# Side-chain swaps in a minibinder against a bacterial ORC1/DEAH AAA+ ATPase domain-containing protein

Target sequence: MNKKLLSLYGLKWNPFAPDVPVEALHVGARLESFCWRVEQLVGEGGFALVTGLPGVGKSVALRVLTERLSALRDVQVGVLSRPQAGMADFYRELGELFGVQLHPHNRWGGAKVLRASWQGHIDASQCRPVLIVDEGQEMQLAVLNELRLLASARLDSHLLLTVVLAGDQRLIERFRSEELLPLGSRMRVRLALDRASPEDLRELLQHALTKAGAPKLMTPELVATLCDHAQGNLRALMNMGSELLALAAQREARQIDEQLFFETFAAPAPAQLKMAARRR

Starting minibinder: SEEDIRGMSREELREYLRDNYPQFRIYADNPDITRDDLIEIIELLRDNPEEIAHSLAARYALYAKFFERQ

The two are predicted to dock like this:
């Protein structure tokens, strides 16, 4: 990270970086409600679903949820790093995430033994396990069905695993298939993310700047223009903000304004289009 | 600080809870929540910040007290 850039603007961190502290992430009412509903789900186990187009905040939602659940000493959170893995690698990673010896074999009947080992660990640990899976549309059918079995109720009707799946429309469509309908019907808690309104983006941007220590880094006019041009896409907003911050630092500008935005991103609408519009 | 919240209206207490304890805003958004309930919730959060912040069981006990009280 460029320490000179941070010092120039009095920033604690780069507000547009992908690794900002979780406190810098804006949590609206819908995400707050979803996190609370997942907390309630964890006590019984089950399935939660986060959906949305690329760039609308699925990863932010998962980061916020993971931080909140990990702060709870009676909850154990694992984030699956290889959603596309086959059954053996899935169980190997599951064991690593939760500190359980799950040594898969190619022999018939191995999954039943692994499920029994999992159940024994959960009973002994007195913690509620939560598995978080991004890009759930990439998961193999067999692994998705195994998650359903791992979350099966005990004799006292409590499920032994909570799974939070995030994905796009392909994941939703997979749950409508006959092979996955039983799993789809278990999605008790859902968050469907869409493009953000310009007002929501302005709140998010202002929160990010304030938490980073520079609430007036951008003029109000620039903030409005950025949020309008992001077209509801958080990733686009952050990418444009990152570029403007870098360019402002090069010029040692004291504040980032709308003129810098137009110099940078109002790259001429293709010169042909601009010329045509003026002639009409 | 106890006098500060005990003098607030129900709507002022809802806003106080949303502003100062955003993870617990569900209690402020409950249409059946009373002014006295809000005072009690805020005092529990003030008096037990580490336990409620770090225990799912403590959060469930809080929920049961104010949402399952039928």
């Amino acid at each position: 990270m460029n320490k000179k850039l941070l010092s120039l603007y009095g920033l604690k961190w780069n507000p547009f970086a992908p690794d900002v502290p979780v406190e810098a992430l804006h949590v609206g009412a819908r995400l707050e409600s979803f996190c609370w509903r997942v907390e309630q789900l964890v006590g019984e186990g089950g399935f939660a679903l986060v959906t949305g187009l690329p760039g609308v905040g699925k990863s932010v939602a998962l980061r916020v949820l993971t931080e909140r659940l990990s702060a709870l000493r009676d909850v154990q959170v694992g984030v699956l790093s290889r959603p596309q893995a086959g059954m053996a690698d899935f169980y190997r990673e599951l064991g690593e995430l939760f500190g359980v010896q799950l040594h898969p074999h190619n022999r018939w009947g191995g999954a039943k033994v692994l499920r029994a080992s999992w159940q024994g660990h959960i009973d002994a640990s007195q913690c509620r396990p939560v598995l978080i899976v991004d890009e759930g549309q990439e998961m193999q059918l067999a692994v998705l069905n195994e998650l359903r079995l791992l979350a099966s109720a005990r004799l006292d009707s409590h499920l032994l695993l909570t799974v939070v799946l995030a994905g796009d429309q392909r994941l939703i469509e997979r749950f409508r298939s006959e092979e996955l309908l039983p799993l789809g019907s278990r999605m008790r808690v859902r968050l469907a993310l869409d493009r953000a309104s310009p007002e929501d983006l302005r709140e998010l941007l202002q929160h990010a700047l304030t938490k980073a220590g520079a609430p007036k880094l951008m003029t109000p006019e620039l903030v409005a223009t950025l949020c309008d041009h992001a077209q509801g896409n958080l990733r686009a907003l952050m990418n444009m903000g990152s570029e403007l911050l870098a360019l402002a630092a090069q010029r040692e500008a004291r504040q980032i304004d709308e003129q810098l935005f137009f110099e940078t991103f109002a790259a001429p609408a293709p010169a042909q289009l601009k010329m045509a519009a003026r002639r009409r | 600080s106890e006098e500060d919240i005990r003098g607030m209206s129900r709507e002022e207490l809802r806003e106080y809870l949303r502003d100062n304890y955003p993870q617990f805003r569900i209690y402020a958004d409950n249409p059946d929540i009373t002014r006295d309930d809000l005072i009690e919730i805020i005092e529990l959060l003030r008096d037990n910040p580490e336990e409620i912040a770090h225990s799912l069981a403590a959060r469930y006990a809080l929920y049961a007290k104010f949402f399952e009280r039928q």

All structures and outcomes described here were computed from models of the binding interface, not measured.

## Round 1: E50K

Binder Glu50, in helix 4, only grazed target Arg73. With E50K, predicted binding was weaker. Lys50 stayed just as peripheral, so direct contacts explained little, though a positive charge near an arginine may have been unfavorable.

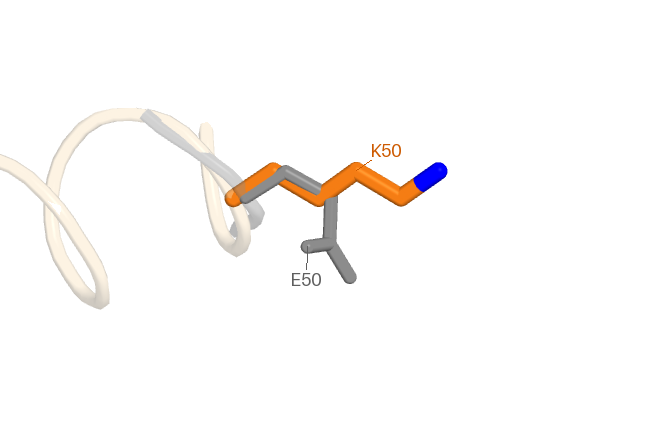
E50K, with the old side chain gray and the new one orange; target residues, blue in these close-ups, are too distant to appear here. Throughout, dashed lines are the polar contacts of just the one model drawn; the text follows the consensus of the predictions, so the two can differ.

## Round 2: L56I

Binder Leu56, in helix 5, nestled against target Glu39, Val42, Leu72 and Val75, and its backbone hydrogen-bonded to Asp74. L56I ranked far worse and yielded no reliable model of the complex. Isoleucine is equally hydrophobic but branches next to the backbone, so shape probably mattered in this pocket.

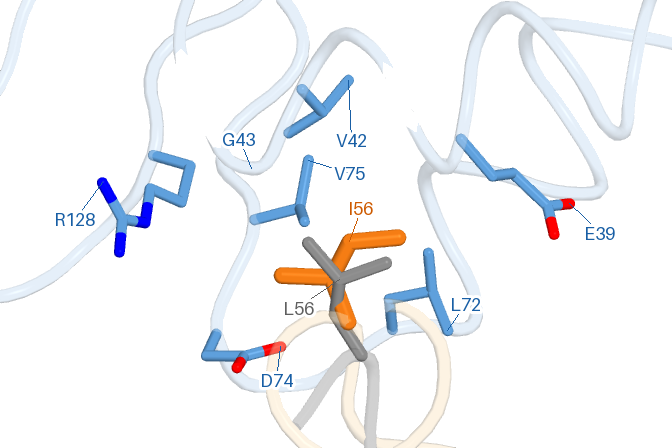
L56I among target Glu39, Val42, Leu72, Asp74 and Val75.

## Round 3: H54I

Binder His54, in helix 4, hydrogen-bonded to the backbone of target Ala71 and shared a backbone-to-backbone bond with Arg73. The H54I variant was predicted to bind much more weakly, and its placement was uncertain. An isoleucine side chain cannot form hydrogen bonds, which may have cost the link to Ala71.

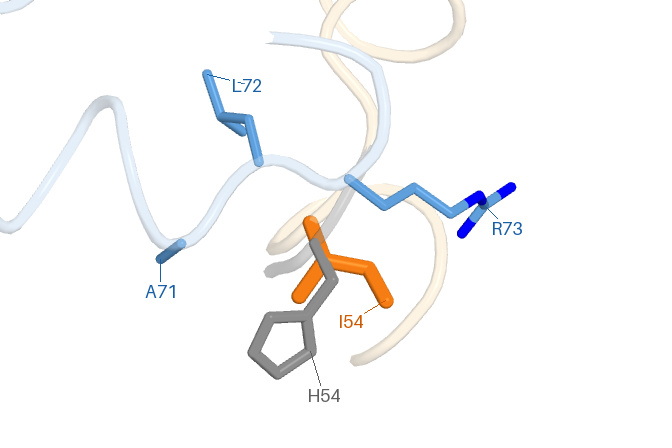
H54I beside target Ala71, Leu72 and Arg73.

## Round 4: L56F/Y63H

This round changed the pocket residue Leu56 along with binder Tyr63, which lay against target Trp36 from helix 5. L56F/Y63H was predicted to be neutral, and the starting design remained the incumbent.

Phe56 kept the backbone bond and most of the packing, trading target Glu39 for Gly43 and Arg128. His63 packed against and hydrogen-bonded to Trp36 and Gln40. Meanwhile, binder Tyr60 lost its bonds to the Glu39 and Gln40 backbones and its packing on Glu39. Gains and losses may have cancelled, but the two swaps could not be judged separately.

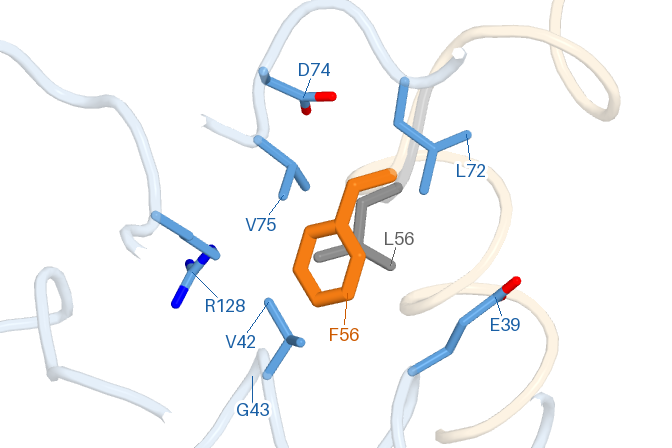
L56F with target Glu39, Val42, Gly43, Leu72, Val75 and Arg128.

## Round 5: I26L

Binder Ile26, in helix 2, rested on target Trp36. I26L ranked worse. Leu26 still touched Trp36, so the contacts gave no clear explanation; moving the branch point away from the backbone may have spoiled the fit against the indole ring.

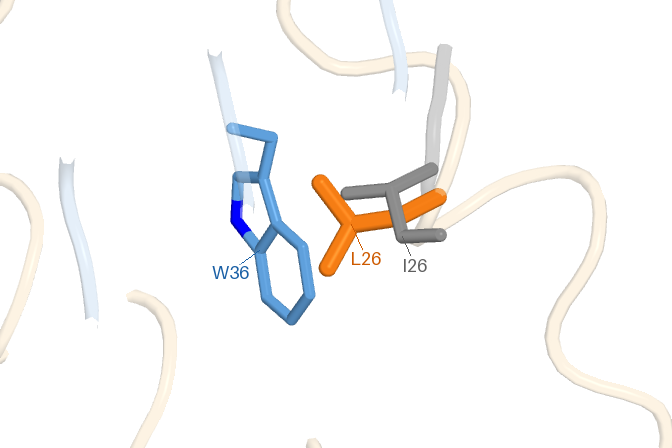
I26L next to target Trp36.

## Round 6: H54N

H54N put a smaller polar residue in place of the binder histidine that bonded to target Ala71 and Arg73. The swap was predicted to be strongly deleterious, with no dependable binding geometry. Taken with H54I, this suggested that neither bulk nor polarity alone could replace the reach and shape of the imidazole ring.

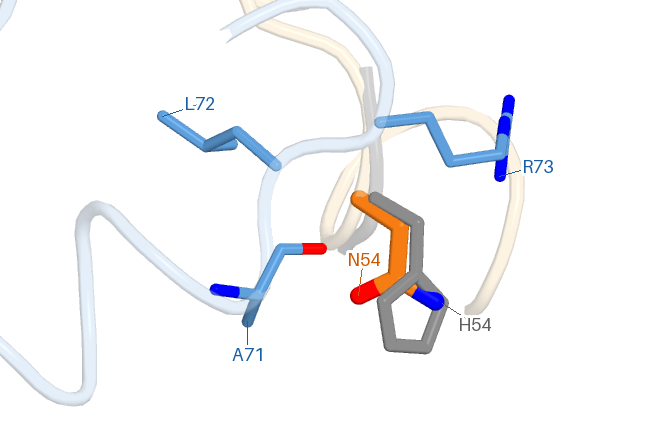
H54N near target Ala71, Leu72 and Arg73.

## Round 7: L56Y/Y60F

Binder Tyr60, one turn along helix 5 from the pocket-filling Leu56, packed against target Glu39, Gln40 and Gly43 and hydrogen-bonded to their backbones. For L56Y/Y60F, predicted binding was weaker, and the complex could not be modelled with confidence. The pair added a hydroxyl at a largely nonpolar site and removed one from a hydrogen-bonding site; either could have been responsible.

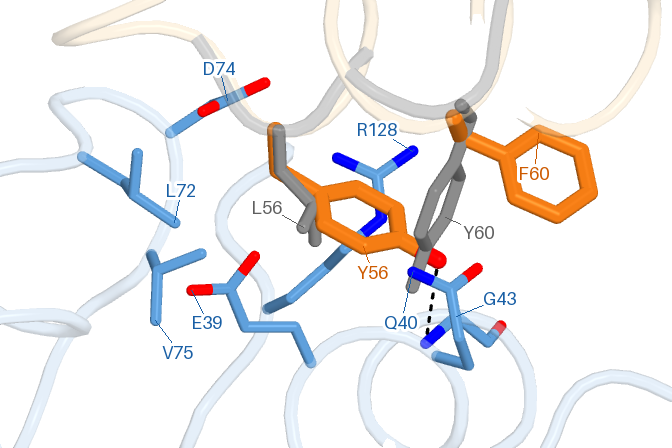
L56Y/Y60F with target Glu39, Gln40, Gly43, Leu72 and Val75.

## Round 8: I26V

I26V trimmed one carbon from the binder isoleucine lying on target Trp36. The variant was predicted to bind more tightly and became the incumbent. Val26 retained the Trp36 contact and added no others. Since leucine had fared worse, the likeliest reading was that a compact side chain, branched near the backbone, sat best against this large ring.

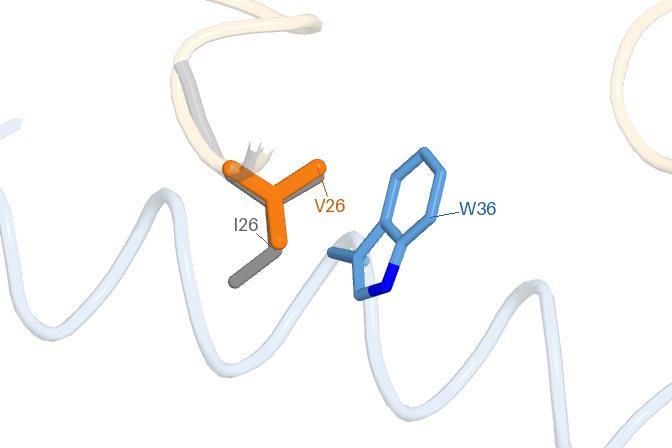
I26V alongside target Trp36.

## Round 9: A53R/L56K

Binder Ala53, in helix 4, just brushed target Ala71 and Leu72, while Leu56 occupied the neighboring pocket. A53R/L56K ranked far below the incumbent and gave no trustworthy pose. Burying a lysine charge among target valines and leucine was a plausible cause, but crowding by Arg53 could also have contributed.

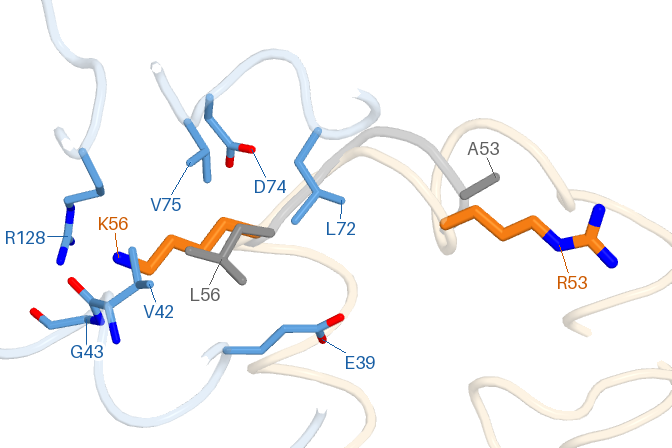
A53R/L56K laid onto the earlier design's pose, with target Glu39, Val42, Leu72, Asp74 and Val75.

## Round 10: L56R

L56R alone placed a positive charge where the binder leucine met target Glu39, Val42, Leu72 and Val75. Predicted binding was much weaker, and no convincing complex emerged. Although the acidic Glu39 and Asp74 bordered the pocket, they apparently could not offset the cost of a long, charged side chain in its nonpolar interior.

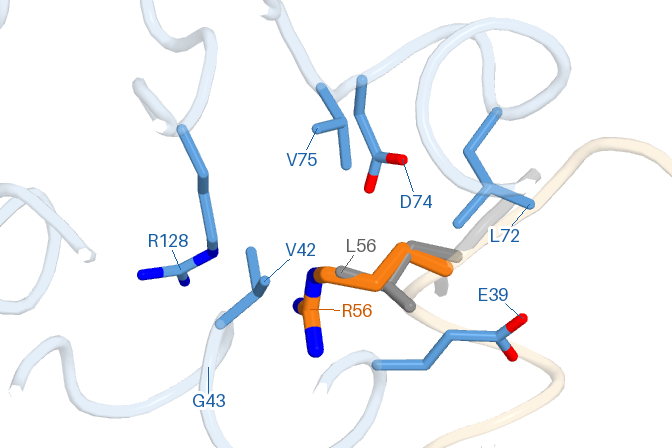
L56R amid target Glu39, Val42, Leu72, Asp74 and Val75.

## Round 11: Y60L

Y60L removed the binder tyrosine's ring and hydroxyl, which had engaged target Glu39, Gln40 and Gly43. The ranking was essentially unchanged, and the incumbent stayed. Leu60 touched only Gln40 and made none of the hydrogen bonds, while binder Tyr63 picked up packing on Gln40. Tyr60 thus seemed to contribute less than its many contacts implied.

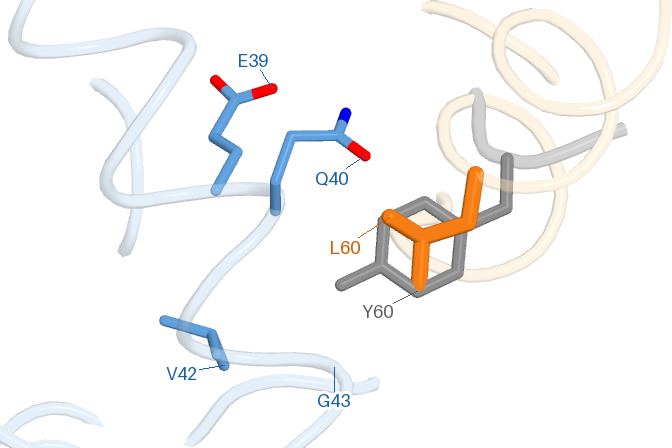
Y60L facing target Glu39, Gln40, Val42 and Gly43.

## Round 12: Y63W

Y63W enlarged the binder aromatic residue that leaned on target Trp36. It was predicted to be beneficial and joined Val26 in the new incumbent. Trp63 had the same packing partner, so the gain may have come from a broader ring covering the target tryptophan more fully.

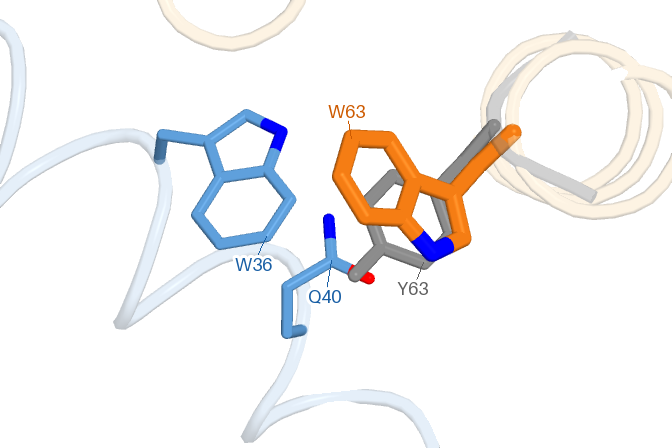
Y63W with target Trp36 and Gln40.

## Round 13: Q23F

Binder Gln23, in a loop, lay against target Arg68. The Q23F variant ranked much worse, and its position on the target was unresolved. A rigid, nonpolar ring may have fitted poorly in charged surroundings that accommodated a flexible amide.

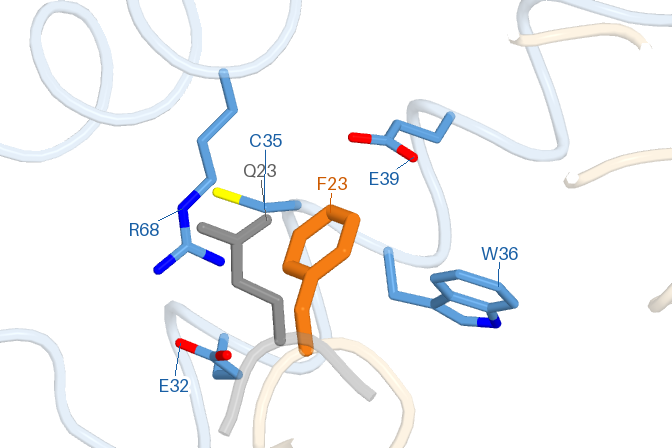
Q23F near target Glu32, Trp36, Glu39 and Arg68.

## Round 14: I52F/Y60Q

Binder Ile52, in helix 4, had no consistent contact with the target, whereas Tyr60 still engaged target Glu39, Gln40 and Gly43. With I52F/Y60Q, the design was predicted to bind far more tightly, and both swaps were kept.

Phe52 likewise made no lasting target contact, and Gln60 retained only the hydrogen bond to the Glu39 backbone. Elsewhere, the backbone of binder Gln23 gained a bond to target Trp36, Phe24 packed against Trp36, and Val26 reached Glu32. Binder Arg59 lost its packing on Leu72. A backbone bond from His54 to Arg73 also dropped out in this comparison, although the final model still showed one.

A slimmer residue at 60 may have let the binder settle around Trp36, or Phe52 may have adjusted the binder's own packing. Neither swap was tested alone, so the credit could not be divided.

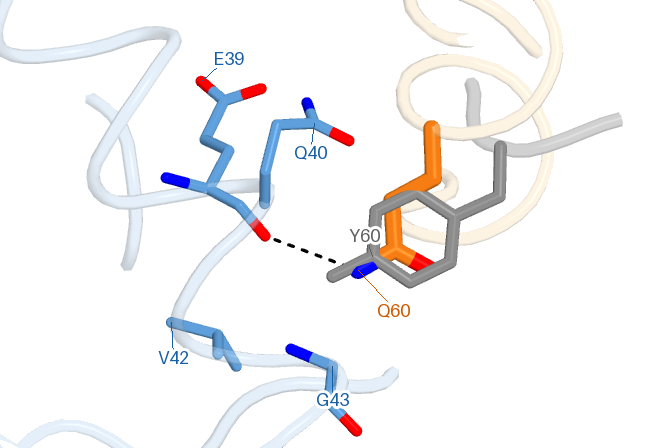
Y60Q beside target Glu39, Gln40, Val42 and Gly43.

## The final design

The best design carried I26V/I52F/Y60Q/Y63W. It ranked far better than the start, and its interface was modelled with confidence.

Final sequence: SEEDIRGMSREELREYLRDNYPQFRVYADNPDITRDDLIEIIELLRDNPEEFAHSLAARQALWAKFFERQ

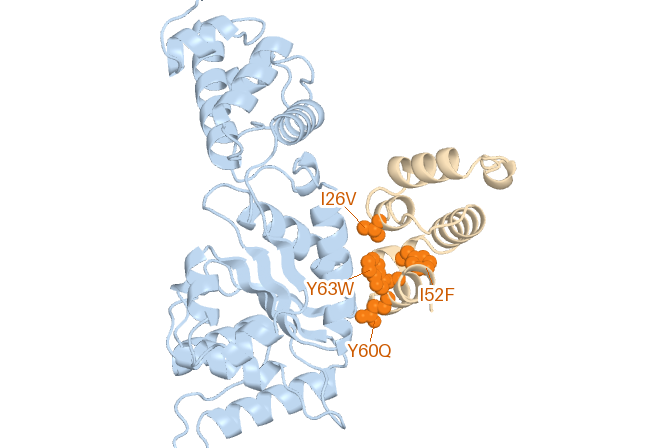
The final complex, with the target pale blue, the binder pale orange and the side chains that differ from the start as orange spheres.

## What this target wants from a binder

The predictions favored close packing around target Trp36, with a compact valine at binder position 26 and a broad tryptophan at 63, supported by Phe24, Tyr27 and Arg59. The pocket of target Val42, Leu72 and Val75 favored leucine at 56, although phenylalanine was tolerated alongside His63. At the adjoining target loop, histidine at 54 was preferred for its bond to the Ala71 backbone. Position 60 did not need a ring, and glutamine there, paired with Phe52, ranked best. Salt bridges from binder Glu51 to target Arg73 and from binder Arg59 to target Glu39 were present at the start and finish but went untested.

The models argued against isoleucine or a positive charge at 56, isoleucine or asparagine at 54, phenylalanine at 23 and, less strongly, leucine at 26 and lysine at 50.